# Side-chain swaps in a minibinder against an F5/8 type C domain-containing protein

The target was an F5/8 type C domain-containing protein from Hemiptera.

Target sequence: MNFQHFECRVSSVLNRDVKQYGKKYLFDENEETCWSSDQGSPQWIEVVFNEEKTISSIIIQFQGGFVGQDCIFEIKTPQASQIDHPFYPDDINTPQIFNFEKICAKSVRIVFKKSTDFFGRIVIYRLSFVNSLIF

Starting binder: MVDELLEFIETEDPAWLKSILESMQAYLSRKYGREISGREALARVAAGEGAQFAGAFARIKRLYRRKLAQ

Folding the sequences together gives this model.
């Protein structure tokens, strides 16, 4: 699926029901809609930018109870190197900000090795890549 | 209100509402070392147990109220 400035892929969708739970709901800025993975671990999201993008933060809003555990941002640069940033979300429903040193990214793969859901499911309302110029 | 929310979850499709209830049940079952029914899970979350589910519970209530307004 090609969004405004990137392509996105996800590991799974609950009951393969892309219409209700598909990846497009990660980016529609609507708290009434979400991407919901199927059961099992690991789950992942992959975003490939049409043009390389400088980012310093990733913002994720999970559904509490369906939050990733032991997670990694796998960031690929235009020079084909990969930088891994482990991150550890809290099991809450509000948006969470994960900061790192500014980096030019060709793609980002977000890996959720486990979930706070017993069945391994991940539910996300919102995903954003940010390059803040405000200090 | 719990009985009405339980019926709403059980009769509505999308499957997401049911998976929230399943997650609540699994969490509480593990915490208490016994099977927890959907009704008990909702009642306990409504009373403040499983703070991680507070947002999901509020969303279930909002969706139920929206259904009633149709």
């Amino acid at each position: 699926m090609n969004f405004q400035h990137f392509e996105c892929r996800v590991s799974s969708v609950l009951n393969r029901d892309v219409k209700q739970y598909g990846k497009k709901y990660l980016f529609d800025e609507n708290e009434e809609t979400c991407w919901s993975s199927d059961q099992g671990s690991p789950q992942w999201i992959e975003v490939v930018f049409n043009e390389e993008k400088t980012i310093s933060s990733i913002i994720i809003q999970f559904q509490g109870g369906f939050v990733g555990q032991d997670c990694i941002f796998e960031i690929k640069t235009p020079q084909a190197s990969q930088i891994d940033h482990p991150f550890y979300p809290d099991d809450i429903n509000t948006p969470q900000i994960f900061n790192f040193e500014k980096i030019c990214a060709k793609s980002v793969r977000i890996v959720f090795k486990k979930s706070t859901d017993f069945f391994g499911r991940i539910v996300i309302y919102r995903l954003s890549f940010v390059n803040s110029l405000i200090f | 209100m719990v009985d009405e929310l339980l019926e709403f979850i059980e009769t509505e499709d999308p499957a997401w509402l049911k998976s929230i209830l399943e997650s609540m049940q699994a969490y509480l079952s593990r915490k208490y070392g016994r099977e927890i029914s959907g009704r008990e899970a909702l009642a306990r979350v409504a009373a403040g147990e499983g703070a991680q589910f507070a947002g999901a519970f509020a969303r279930i209530k909002r969706l139920y109220r929206r259904k009633l307004a149709q």

All structures and changes in binding described here were predicted by computation, and none was confirmed by measurement.

1. The first round checked S23N/R30I in silico, and it looked like a downgrade. Both positions lay on the binder's helix 2, where Ser23 had rested against the target's Phe66 and hydrogen-bonded to its Asp117, while Arg30 only grazed its Phe118. The variant could not be placed reliably on the target. The longer asparagine may have spoiled the serine's fit, but the two swaps could not be separated. The starting design remained the lead.

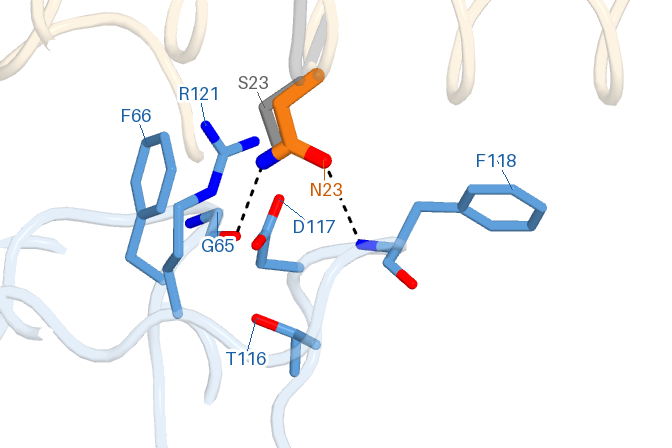
S23N, with the old side chain in gray, the new one in orange, and target residues including Phe66, Asp117 and Arg121 in blue. These views use one predicted model apiece and draw its polar contacts as dashes; only those that persist from model to model count as bonds in the text.

2. Judged against the current lead, the S19D/E22V variant's predicted hold on the target was looser. Both helix 2 residues had engaged the target's Arg121, Ser19 through packing and a backbone hydrogen bond, Glu22 through a salt bridge. Valine could not keep that bridge, and an aspartate one turn away apparently did not make up for the change. With no dependable model of the complex, that remained a guess.

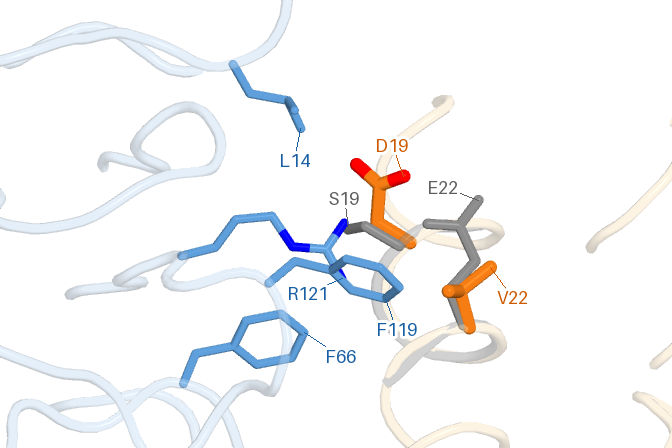
S19D/E22V laid onto the earlier design's pose, near the target's Leu14, Phe66, Phe119 and Arg121.

3. Predicted affinity following S23Y decreased relative to the current lead. No trustworthy placement emerged, but this time the swap stood alone. The binder's serine had fitted against the target's Phe66 while reaching its Asp117. Tyrosine also offered a hydroxyl, but at the far end of a large ring, so the likeliest reading was that this spot needed a small side chain with its polar group close to the helix.

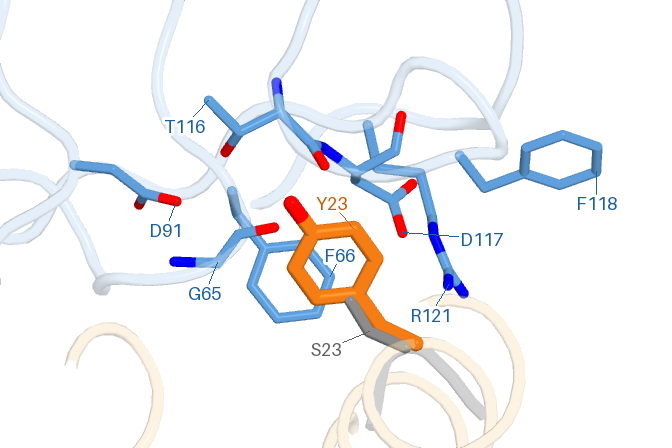
S23Y laid onto the earlier design's pose, among target residues including Phe66, Asp117 and Phe118.

4. Q52L/R62K was likely a setback for binding, going by the prediction. On the binder's helix 4, Gln52 had lain against the target's Asp91, and Arg62 had formed a salt bridge with its Glu32. Leucine would put a hydrocarbon beside a carboxylate, while lysine kept the charge but shortened the reach. The variant's position on the target was too uncertain to say which mattered.

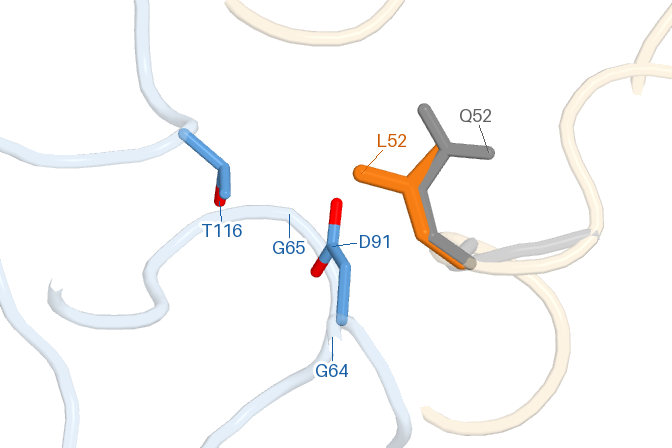
Q52L laid onto the earlier design's pose, beside the target's Gly64, Gly65 and Asp91.

5. The computed outcome of R59I was a loss of binding. Arg59, on helix 4, had hydrogen-bonded to the backbone of the target's Glu32 and leaned against both that residue and Tyr125. Isoleucine had neither the length nor a side-chain donor, which plausibly explained the result, although the variant gave no reliable complex to inspect. The starting design still led.

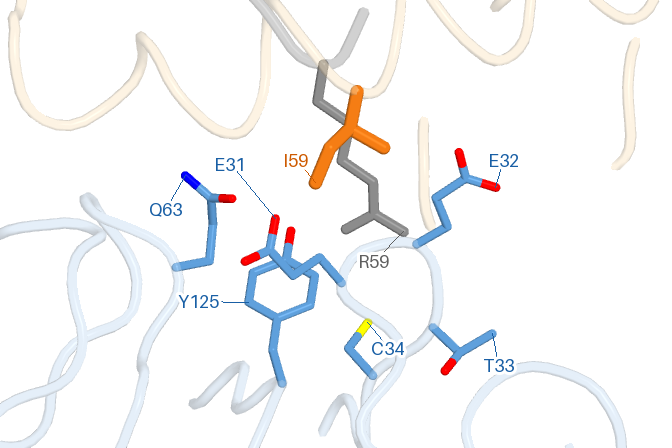
R59I, with target residues including Glu32, Gln63 and Tyr125.

6. With I20T, predicted binding improved. Threonine kept the isoleucine's contact between helix 2 and the target's Phe66. Elsewhere, the binder's Ala15 met the target's Asn15 and its Phe53 reached Phe66, while its Trp16 left the target's Cys34 and its Glu22 lost the salt bridge to Arg121. Perhaps the smaller side chain let the helices settle more comfortably, though the contacts offered no clear cause. I20T was carried forward as the current lead.

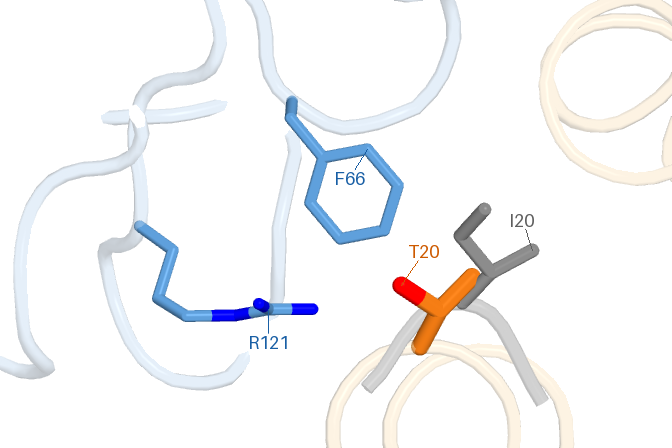
I20T, beside the target's Phe66 and Arg121.

7. Checked in silico, A26I looked like a step down. Ala26, on the binder's helix 2, had nestled against the target's Phe118 and Phe119. A bigger hydrophobic group might seem a natural partner for those rings, but the variant found no convincing position on the target. The alanine's methyl had probably already filled the available space, so the lead kept it.

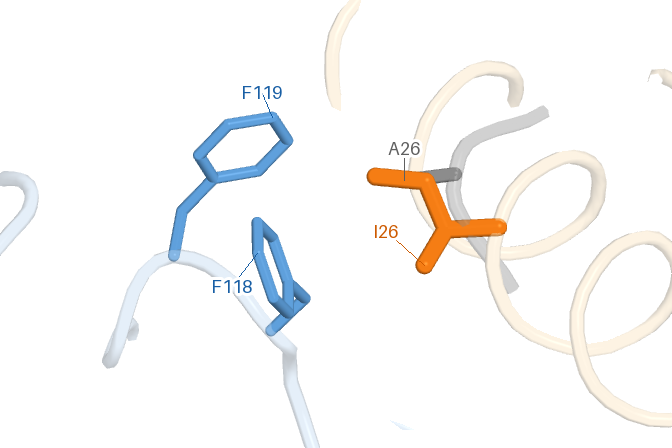
A26I, facing the target's Phe118 and Phe119.

8. Against the current lead, the modelled grip of W16I/F53T was far looser. Trp16, on helix 2, had lain against the target's Tyr21 and shared a backbone hydrogen bond with it; Phe53, on helix 4, had covered the target's Gly65 and Phe66. Exchanging both rings for short, branched side chains presumably removed much of the packing surface. No credible complex remained, and the loss could not be apportioned between the swaps.

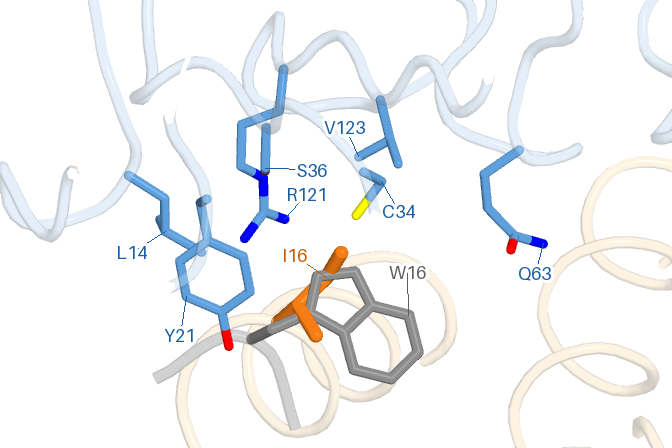
W16I, with target residues including Leu14, Tyr21 and Gln63.

9. Computed affinity fell after R62Y, taking the current lead as reference. In that lead, the binder's Arg62 only skimmed the target's Glu31 and Glu32, so there was little direct contact to lose. A rigid ring may have suited this acidic edge less well than a flexible chain, but the variant could not be positioned with any certainty, and the contacts did not settle the matter.

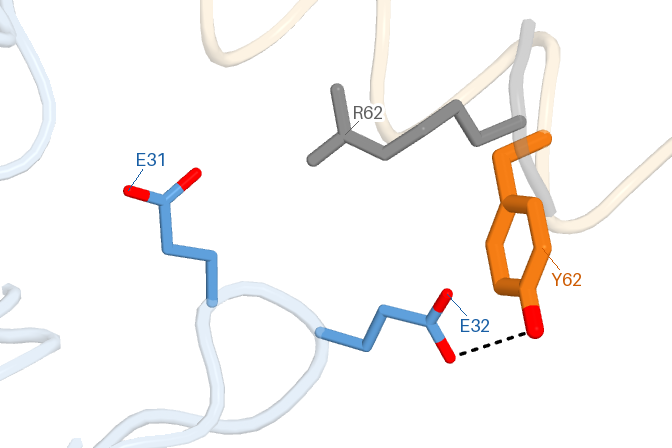
R62Y, near the target's Glu31 and Glu32.

10. P14D/R30L was predicted to be a large improvement. Pro14, in the binder's loop just before helix 2, had only brushed the target's Gln20 and Tyr21. Aspartate hydrogen-bonded to both and sat against the tyrosine, its carboxylate supplying acceptors that proline's ring lacked. Further along, Leu30 lay against the target's Phe118, as Arg30 had in the lead. The new bonds made Asp14 the more obvious explanation, though this round did not isolate it. Both swaps went into the new lead.

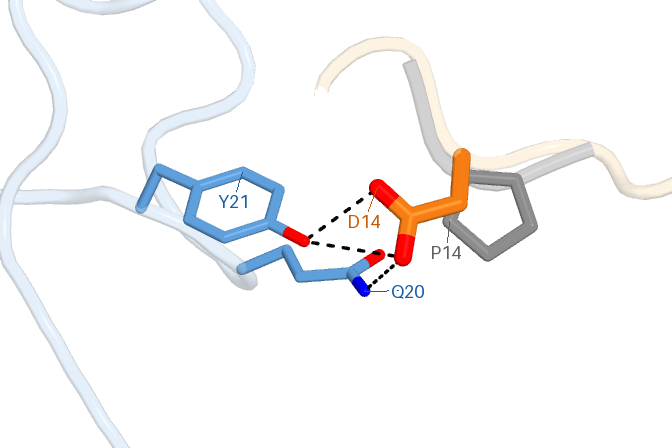
P14D, with the target's Gln20 and Tyr21.

11. The predicted outcome of R62M was no real change in binding. Arg62 in the current lead both touched the target's Glu32 and formed a salt bridge with it. Methionine kept the touch without the bridge, and the binder's Leu30 slipped off the target's Phe118. Given the earlier result with tyrosine, a long, flexible shape seemed to matter more at position 62 than charge. The swap was not kept.

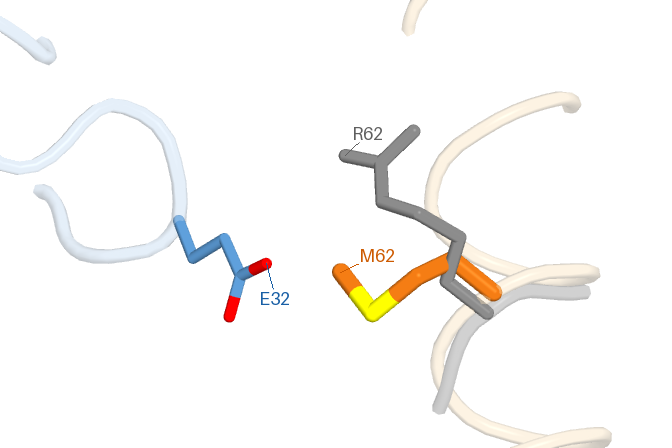
R62M, alongside the target's Glu32.

12. As for D14Y/S23I, modelled binding suffered badly. The swaps removed the side chains through which the binder's Asp14 had hydrogen-bonded to the target's Gln20 and Tyr21, and its Ser23 to Asp117. Both replacements were bulkier, and the complex could no longer be modelled reliably. Either swap could have been responsible, although the result echoed the earlier trouble with enlarging position 23.

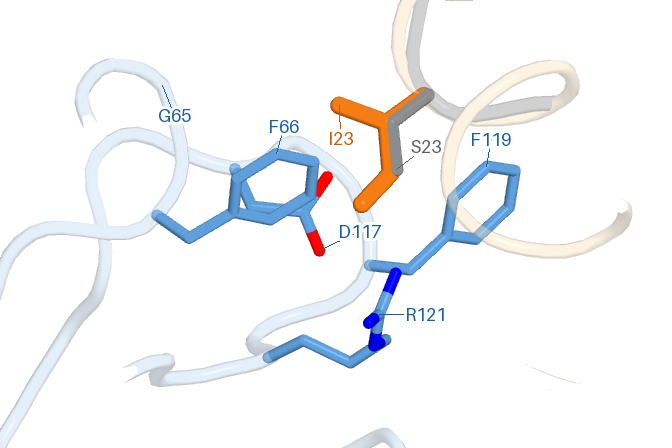
S23I laid onto the earlier design's pose, near target residues including Phe66, Asp117 and Arg121.

13. D14V, checked in silico, looked like a major downgrade. Valine in the binder's loop made only glancing contact with the target's Tyr21, and the hydrogen bonds to Gln20 and Tyr21 were gone. The binder's Ala15 and Arg62 also lost their packing with the target's Asn15 and Glu32, respectively. Backbone hydrogen bonds appeared between binder Trp16 and target Tyr21, and between binder Ser19 and target Arg121, but evidently did not compensate. Since Leu30 was retained, this was direct evidence that Asp14 mattered, probably through its polar contacts.

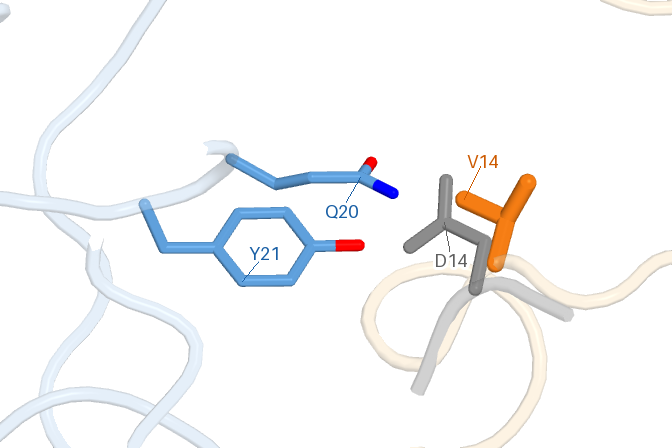
D14V, beside the target's Gln20 and Tyr21.

14. Compared with the current lead, Q52P had a weaker predicted hold. Gln52 had rested against the target's Gly65 and Asp91, with a main-chain hydrogen bond joining it to Gly65. Proline stayed against Asp91 and gained a backbone hydrogen bond with the target's Asn93, but lost Gly65. The binder's Trp16 picked up the target's Gln63, while its Arg62 lost packing with Glu32. Proline has no backbone NH to donate, which may have cost the Gly65 bond. More broadly, neither nonpolar replacement had appeared in a variant that matched glutamine here.

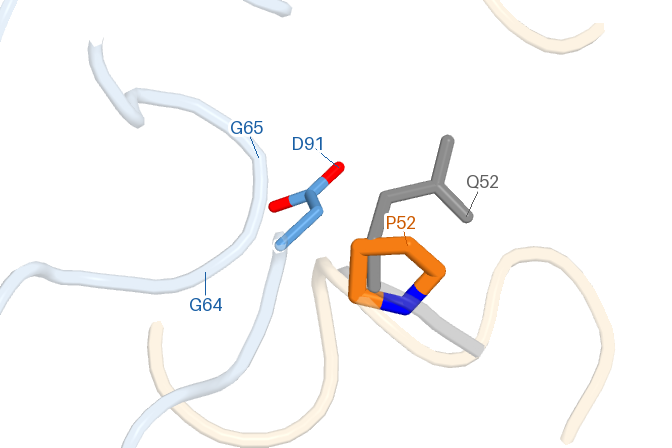
Q52P, with the target's Gly64, Gly65 and Asp91.

15. Following S23V/A56G, predicted affinity dropped sharply from that of the current lead. Val23 touched the target's Gly65, Phe66 and Asp117 but could not make serine's hydrogen bond. On helix 4, Ala56 had sat against the target's Gln63, whereas glycine scarcely reached it or Tyr125. The binder's Trp16 gained the target's Gln63 and its Ser19 gained Phe66, but its Asp14, Ala15 and Thr20 all lost packing. The missing hydroxyl, the missing methyl and glycine's tendency to loosen a helix could each have contributed.

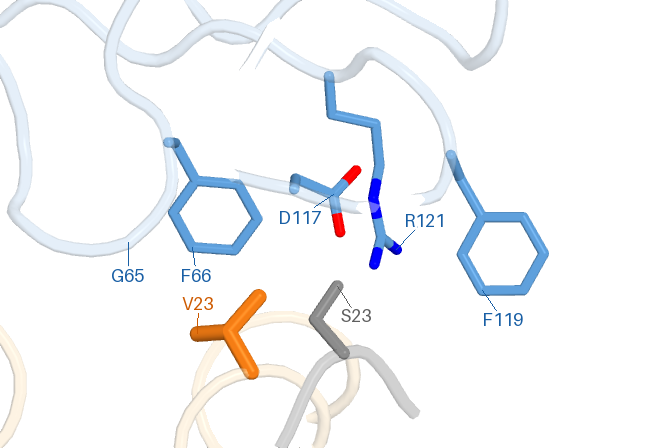
S23V, among target residues including Gly65, Phe66 and Asp117.

16. W16Y was likely an improvement, according to the prediction. Trp16 had rested against the target's Tyr21 alone; tyrosine kept that contact, added the target's Leu14 and hydrogen-bonded to its Gln63. The binder's Ser19 gained a hydrogen bond to the target's Arg121. Binder Gln52 reached the target's Gly64 and traded its backbone bond with Gly65 for one with Asn93, while binder Arg62 lost its salt bridge. A slimmer ring with a polar tip seemed to suit this site, preserving the aromatic surface that isoleucine had lacked. This variant became the current lead.

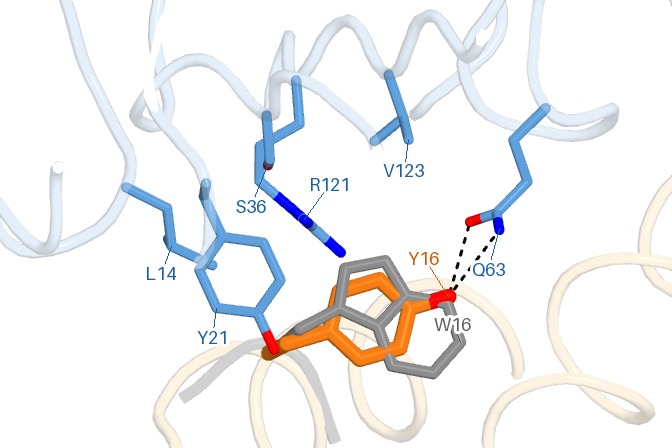
W16Y, with target residues including Leu14, Tyr21 and Gln63.

17. The computed outcome of S19T/G55S was essentially unchanged binding. Thr19 kept the serine's hydrogen bond to the target's Arg121, as its shared hydroxyl would allow. On helix 4, Gly55 had been at the fringe of the target's Gln63, Asn93 and Tyr125, whereas serine touched Asn93 and hydrogen-bonded to it. The added bond brought no evident net gain, perhaps because it merely replaced bonds to water. Neither swap was carried forward.

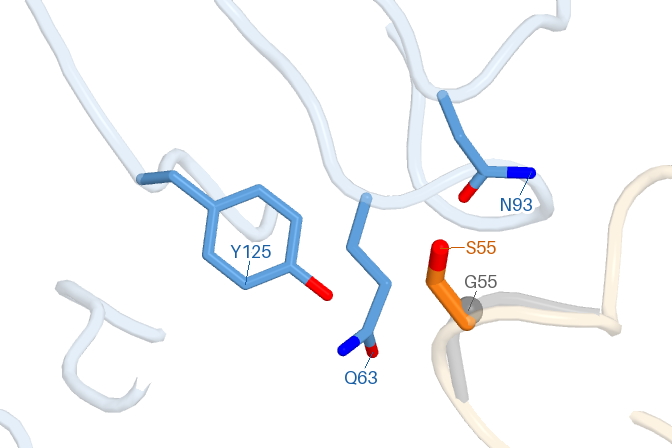
G55S, near the target's Gln63, Asn93 and Tyr125.

The best design overall was the round 16 lead, P14D/W16Y/I20T/R30L, which had a confidently modelled interface and was predicted to bind far better than the starting binder.

Final binder: MVDELLEFIETEDDAYLKSTLESMQAYLSLKYGREISGREALARVAAGEGAQFAGAFARIKRLYRRKLAQ

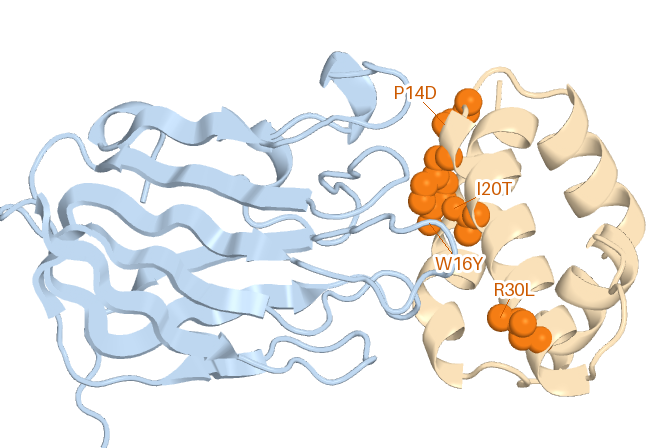
The final complex, with the target in pale blue, the binder in pale orange and the side chains that differ from the start as orange spheres.

Around the target's Tyr21, the predictions favored a short hydrogen-bond acceptor at binder position 14 and an aromatic ring with a polar tip at 16, reaching the target's Leu14 and Gln63. Along helix 2 they favored small side chains. The binder's Ser19 and Thr20 both hydrogen-bonded to the target's Arg121 in the final model, Thr20 and Ser23 lay against its Phe66, and Ser23 bonded to its Asp117. Binder Ala26 fitted against the target's Phe118 and Phe119, with Leu30 also meeting Phe118, though the leucine's own contribution was never isolated.

On helix 4, the predictions favored keeping Gln52 by the target's Gly64, Gly65 and Asp91, and the long donor Arg59 at the backbone of its Glu32. Binder Phe53, over the target's Gly65 and Phe66, and binder Ala56, against its Gln63, also looked worth keeping, although each was changed only in a pair. Position 62 tolerated a flexible chain without charge, and the salt bridge from binder Arg66 to target Glu32 went untested. The swaps to avoid, on these predictions, were added bulk at 23 or 26, a hydrophobic residue in place of Asp14 or Arg59, proline at 52, tyrosine at 62, and loss of the rings at 16 and 53 together.